User: What is the target? I have its sequence and that of a starting nanobody.

Target: MSNETTISITLETPVKRGEQIIDTVTLMKPNAGTLRGLSLAAVANAEIDALIKVLPRITAPSLTEQEAAALDLVDMVALAGKVVSFLSPVSAR

Nanobody: QVQLVETGGGLVQPGGSLRLSCTASGFTGIIAFMTWYRQAPGKQRELVAVILVSTGSTNYTDSVRGRFTISRDNTKNMVYLQMNSLKPEDTAVYYCNVNGTASWGQGTQVTVSS

Expert: It is a phage tail assembly protein from Gammaproteobacteria, or possibly one domain of it.

User: Where is the site?

Expert: It is a mostly helical patch including target residues A44 to E47 and a stretch from L73 to V84. Numbering is sequential along each chain, with no antibody scheme. Every structure and change in binding here is predicted, not measured. Substitutions are in the binder, and each variant is compared with its parent, the best design so far.

User: Is predicted binding lost with A32T+F33M?

Expert: Yes, it declines. CDR1 gains a polar, branched side chain and trades an aromatic ring for a flexible one. Neither parent nor variant docks convincingly, so contacts cannot explain the drop.

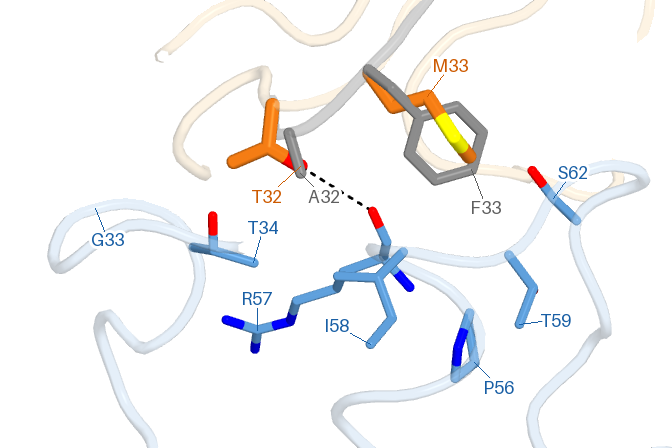
A32T+F33M near target P56, R57 and I58, with the old binder overlaid on the new pose, old side chains gray, new ones orange and target residues blue. Only one of the repeated predictions is pictured each time, with dashes for its possible hydrogen bonds; the text follows the consensus of the predictions, so the two can differ.

User: Determine whether predicted binding rises after I30D+T101V.

Expert: No, it falls. CDR1 gains a charge and CDR3 loses a hydroxyl, but without a reliable placement neither can be singled out.

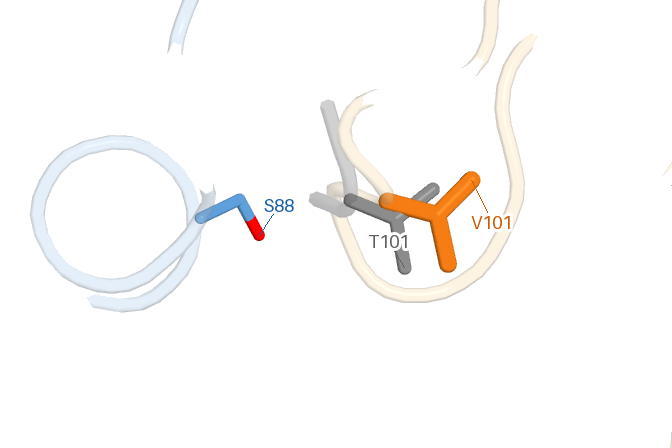
T101V near target S88, with the old binder overlaid on the new pose.

User: True or false: with N59S, modelled binding no longer matches the parent's.

Expert: True, it is predicted to bind less well. Serine shortens this polar CDR2 side chain and may reach less far, though the docking is too uncertain to tell.

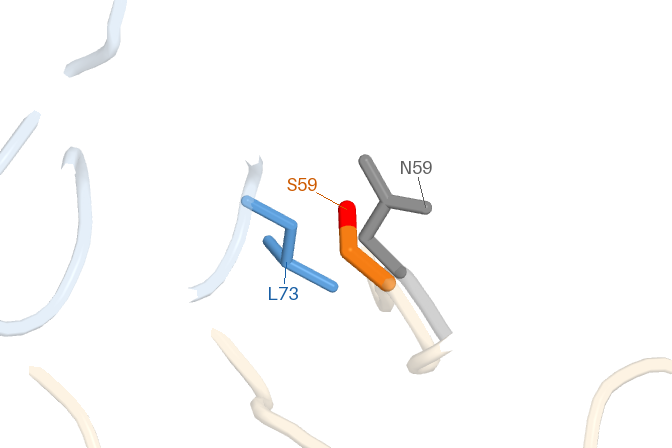
N59S beside target L73.

User: Evaluate how A32L compares with the parent.

Expert: It probably underperforms. The complex remains ill-defined, but this lone substitution suggests that extra bulk is unwelcome at this CDR1 position.

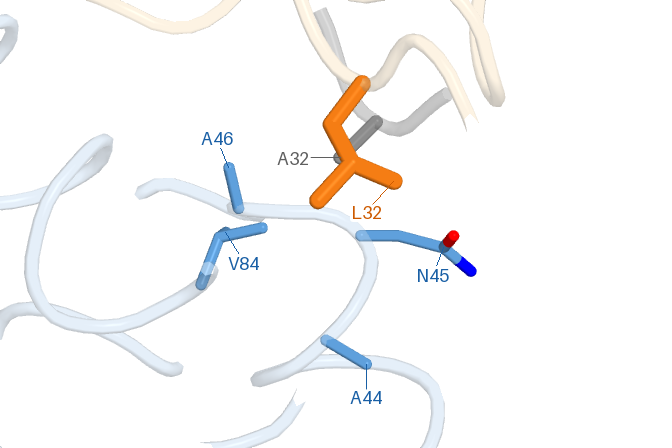
A32L beside target A44, N45, A46 and V84.

User: Should I expect G100L+T101G to leave binding intact, or change it?

Expert: Expect a change for the worse. The pair shifts a flexible glycine along CDR3 and adds a hydrophobic side chain, with no dependable contacts to explain the loss.

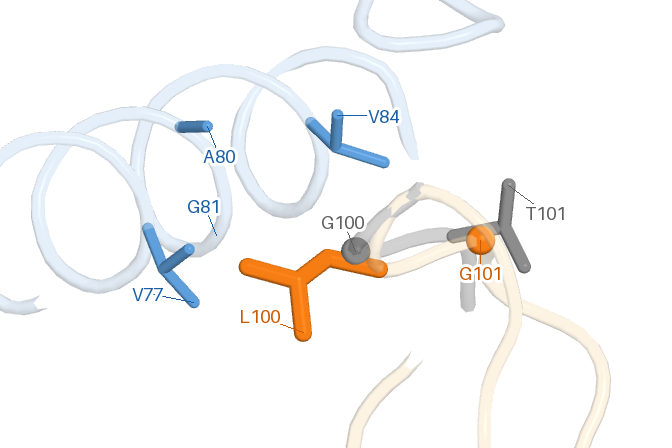
G100L+T101G near target V77, A80, G81 and V84, with the old binder overlaid on the new pose.

User: Predict the effect of L52A+S54T+N99Y on complex formation.

Expert: It is predicted to be disfavoured. CDR2 loses most of a leucine and gains a methyl nearby, while CDR3 gains a ring. The placement stays uncertain, as does the cause.

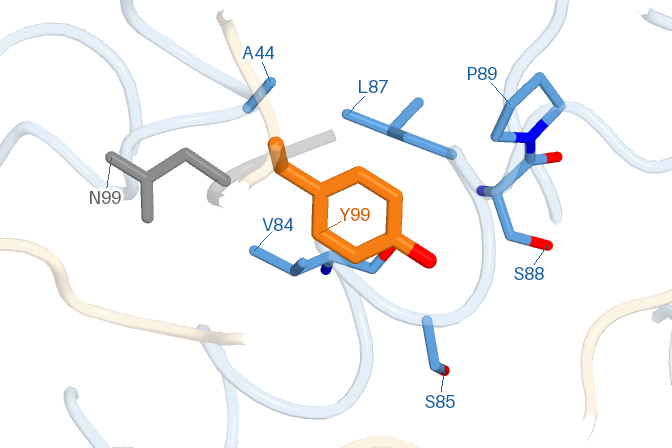
N99Y near target A44, V84 and S88, with the old binder overlaid on the new pose.

User: Is modelled binding lost with A32Y+L52F?

Expert: Yes, it weakens. Adding rings to CDR1 and CDR2 yields no trustworthy interface. The result fits a dislike of bulk at 32, though L52F could contribute.

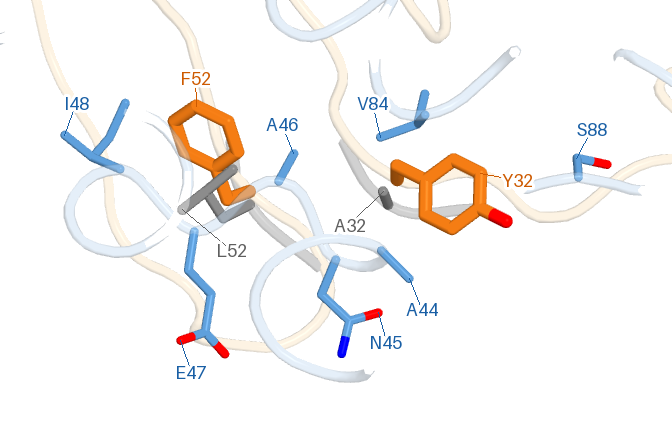
A32Y+L52F beside target N45, A46, E47 and V84.

User: Determine whether computed binding rises after T28V+A32V+T101S.

Expert: No, it falls. CDR1 becomes more hydrophobic and CDR3 loses a methyl, with the docking still unresolved. Position 32 is again enlarged, but not in isolation.

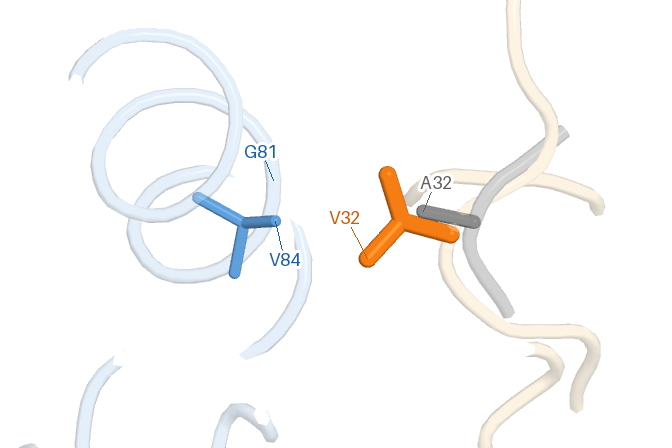
A32V near target G81 and V84, with the old binder overlaid on the new pose.

User: True or false: with T55S, predicted binding falls short of the parent's.

Expert: False; it is predicted to bind better, and becomes the parent. The binder now takes a credible position, with S55 in CDR2 grazing target E47. Dropping threonine's methyl while keeping a hydroxyl may ease the fit beside that acid, though so light a contact is hardly a full explanation.

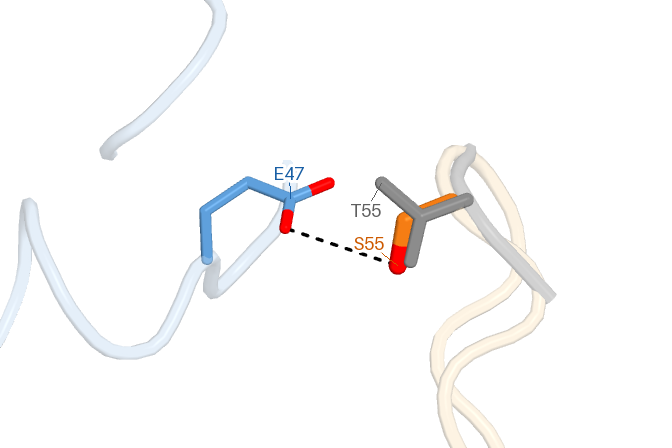
T55S beside target E47.

User: Evaluate I30Y+F33Y+S55D against this parent.

Expert: It probably underperforms by a wide margin. In the parent, binder I30 brushes target N45, F33 rests against A46, V77, A80 and G81, and S55 lies by E47. The variant has no reliable placement. A hydroxyl in F33's nonpolar surroundings or an acid near E47 could each be costly.

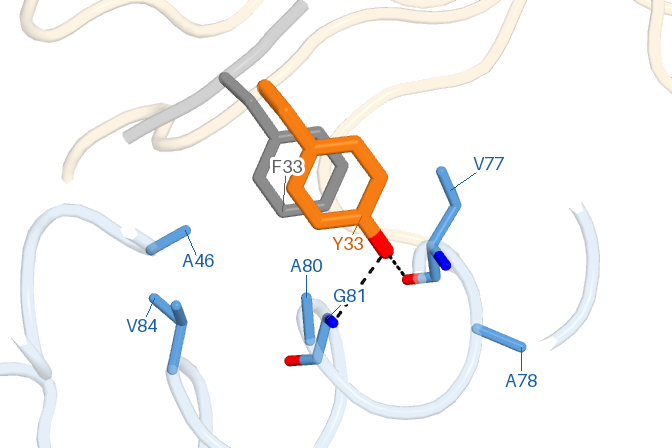
F33Y among target A46, V77, A80 and G81.

User: Should I expect L52S+N99L to leave binding intact, or change it?

Expert: Expect it to become much worse. Binder L52 covers target A46 in the parent, and N99 skims G81 and V84; the variant loses that defined arrangement. Serine offers little nonpolar cover, which may matter, but N99L could also be responsible.

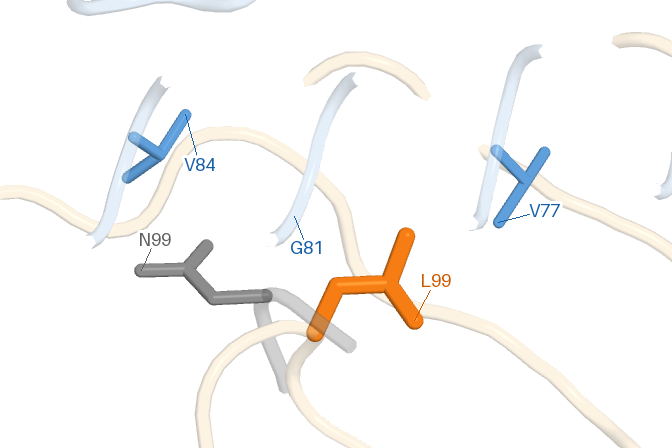
N99L near target V77, G81 and V84, with the variant overlaid on the earlier pose.

User: Predict the effect of S55D alone on complex formation.

Expert: It is predicted to be strongly disfavoured. A carboxylate replaces the hydroxyl next to target E47, and the docking becomes unreliable. Repulsion between like charges is a plausible cause. This substitution could also account for the drop with I30Y+F33Y+S55D.

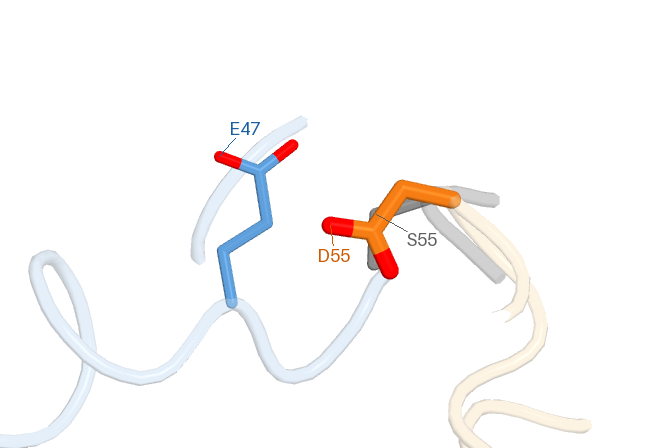
S55D beside target E47.

User: Is predicted binding lost with F33Y+N99L?

Expert: Yes, it declines sharply. Binder F33 and N99 both meet the target around G81, and the variant no longer settles there. Tyrosine's hydroxyl may be hard to bury, or leucine may fit poorly at 99.

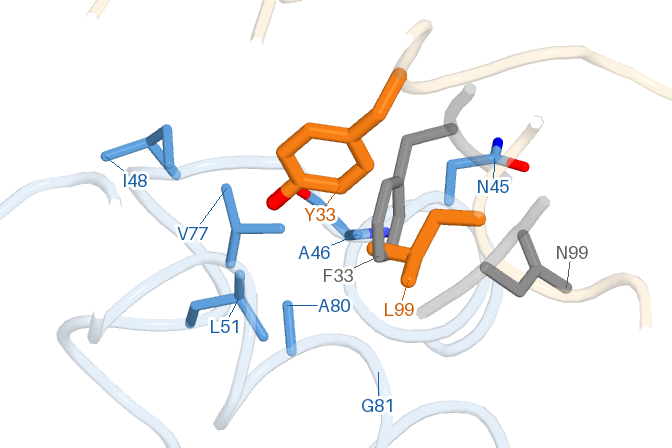
F33Y+N99L among target A46, V77, A80 and G81.

User: Determine whether modelled binding rises after A32I+N99L.

Expert: No, it falls steeply, and the docking turns uncertain. The parent's A32 nestles against target N45 and V84, with N99 also near V84. Isoleucine may crowd that space, although N99L again clouds the interpretation.

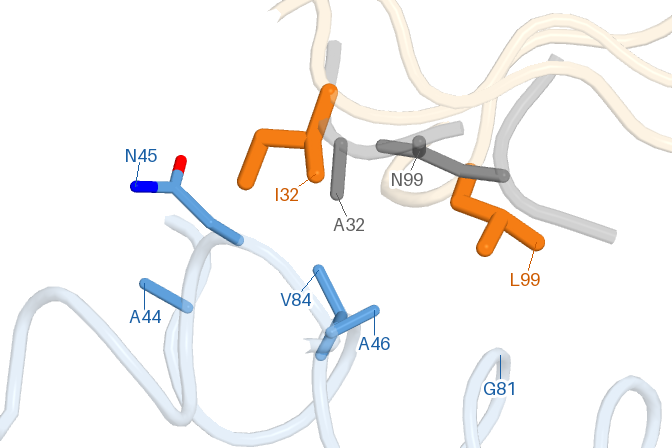
A32I+N99L beside target N45, G81 and V84.

User: True or false: with I30V+A32L+N99G, computed binding drops below the parent's.

Expert: True, it is predicted to bind far less well. All three binder positions meet the target around N45 or V84 in the parent, and no dependable interface survives. A32L is a suspect, having hurt alone earlier, but shortening I30 or removing N99's amide may add to the loss.

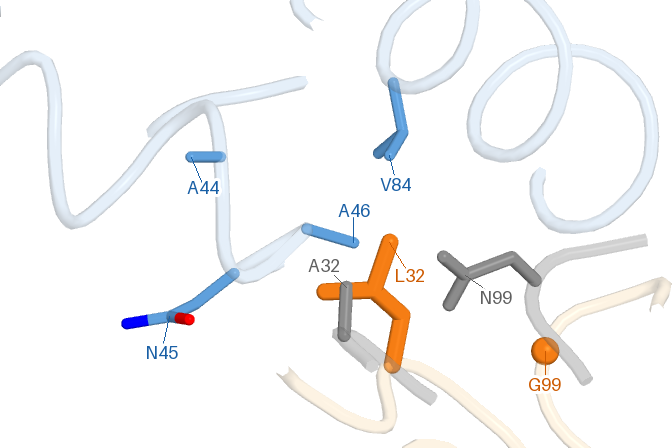
A32L+N99G beside target A44, N45, A46 and V84.

User: Evaluate I30L+T58A+G100D against the parent.

Expert: It probably outperforms it by far, and becomes the new parent. Where I30 only brushes target N45, L30 sits against A44. In CDR3, D100 reaches target V77, where glycine makes no lasting contact. Position 58 in CDR2 has no persistent contact either way. Broader packing may explain the gain, with aspartate presumably meeting valine through its methylene rather than its charge, but no substitution can be credited individually.

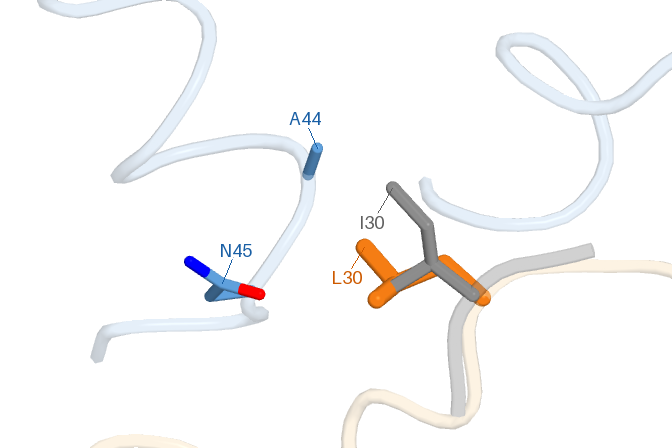
I30L beside target A44 and N45.

User: Should I expect F33S+T35S to leave binding intact, or change it?

Expert: Expect a large change for the worse. The parent's F33 spans target A46, V77, A80 and G81, while T35 just reaches V77. Two serines remove much of that nonpolar CDR1 surface, which probably explains why the binder no longer docks convincingly.

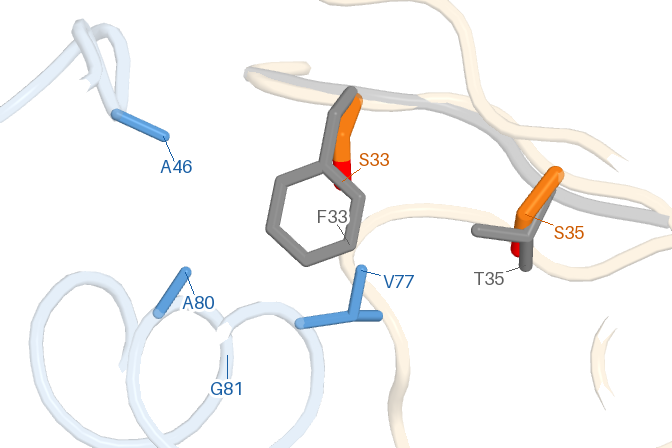
F33S+T35S near target A46, V77, A80 and G81, with the variant overlaid on the earlier pose.

User: Predict the effect of V53I+T101G on complex formation.

Expert: It is predicted to be favoured, so both are kept. Neither 53 in CDR2 nor 101 in CDR3 holds a contact with the target before or after. An effect on loop shape is possible, but unproven. T101G also appears in the poorer G100L+T101G variant, so it is no general remedy.

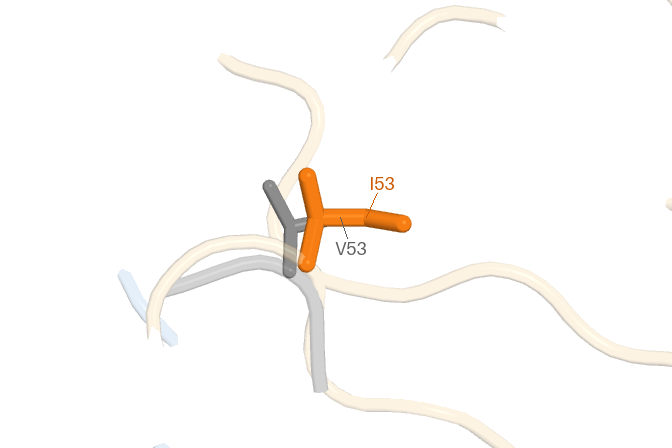
V53I, with no target residue close enough to be drawn.

User: Which design is best overall?

Expert: That last variant, which carries I30L+V53I+T55S+T58A+G100D+T101G. It is predicted to bind far better than the start, with a confidently modelled interface.

Its sequence: QVQLVETGGGLVQPGGSLRLSCTASGFTGLIAFMTWYRQAPGKQRELVAVILISSGSANYTDSVRGRFTISRDNTKNMVYLQMNSLKPEDTAVYYCNVNDGASWGQGTQVTVSS

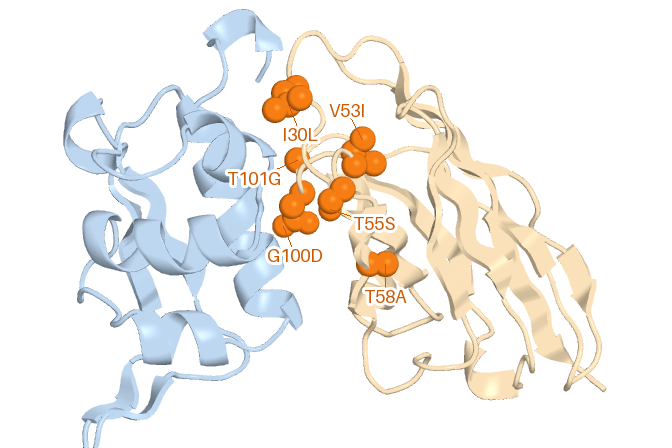
The final complex, with the target pale blue, the binder pale orange and side chains that differ from the start as orange spheres.

User: What does this target want from a binder?

Expert: The predictions favour a largely nonpolar face. Binder F33 lies at its centre, over target A46, V77, A80 and G81, whose small side chains probably leave room for a ring. Beside it, L30 meets A44 and N45, and the compact A32 fits against N45 and V84. Framework L47 covers target L73 and V74, V50 covers L73 and V77, and L52 covers A46. Polar binder residues complete the interface: S54 against N45, N59 against L73 and D100 against V77.

At 55, the predictions prefer serine to threonine and strongly disfavour aspartate, probably because target E47 is close. They also argue against enlarging A32 or shortening N59 to serine. Keeping F33, L52 and N99 looks prudent, since every variant replacing them has weaker predicted binding, although none of those substitutions is tested alone.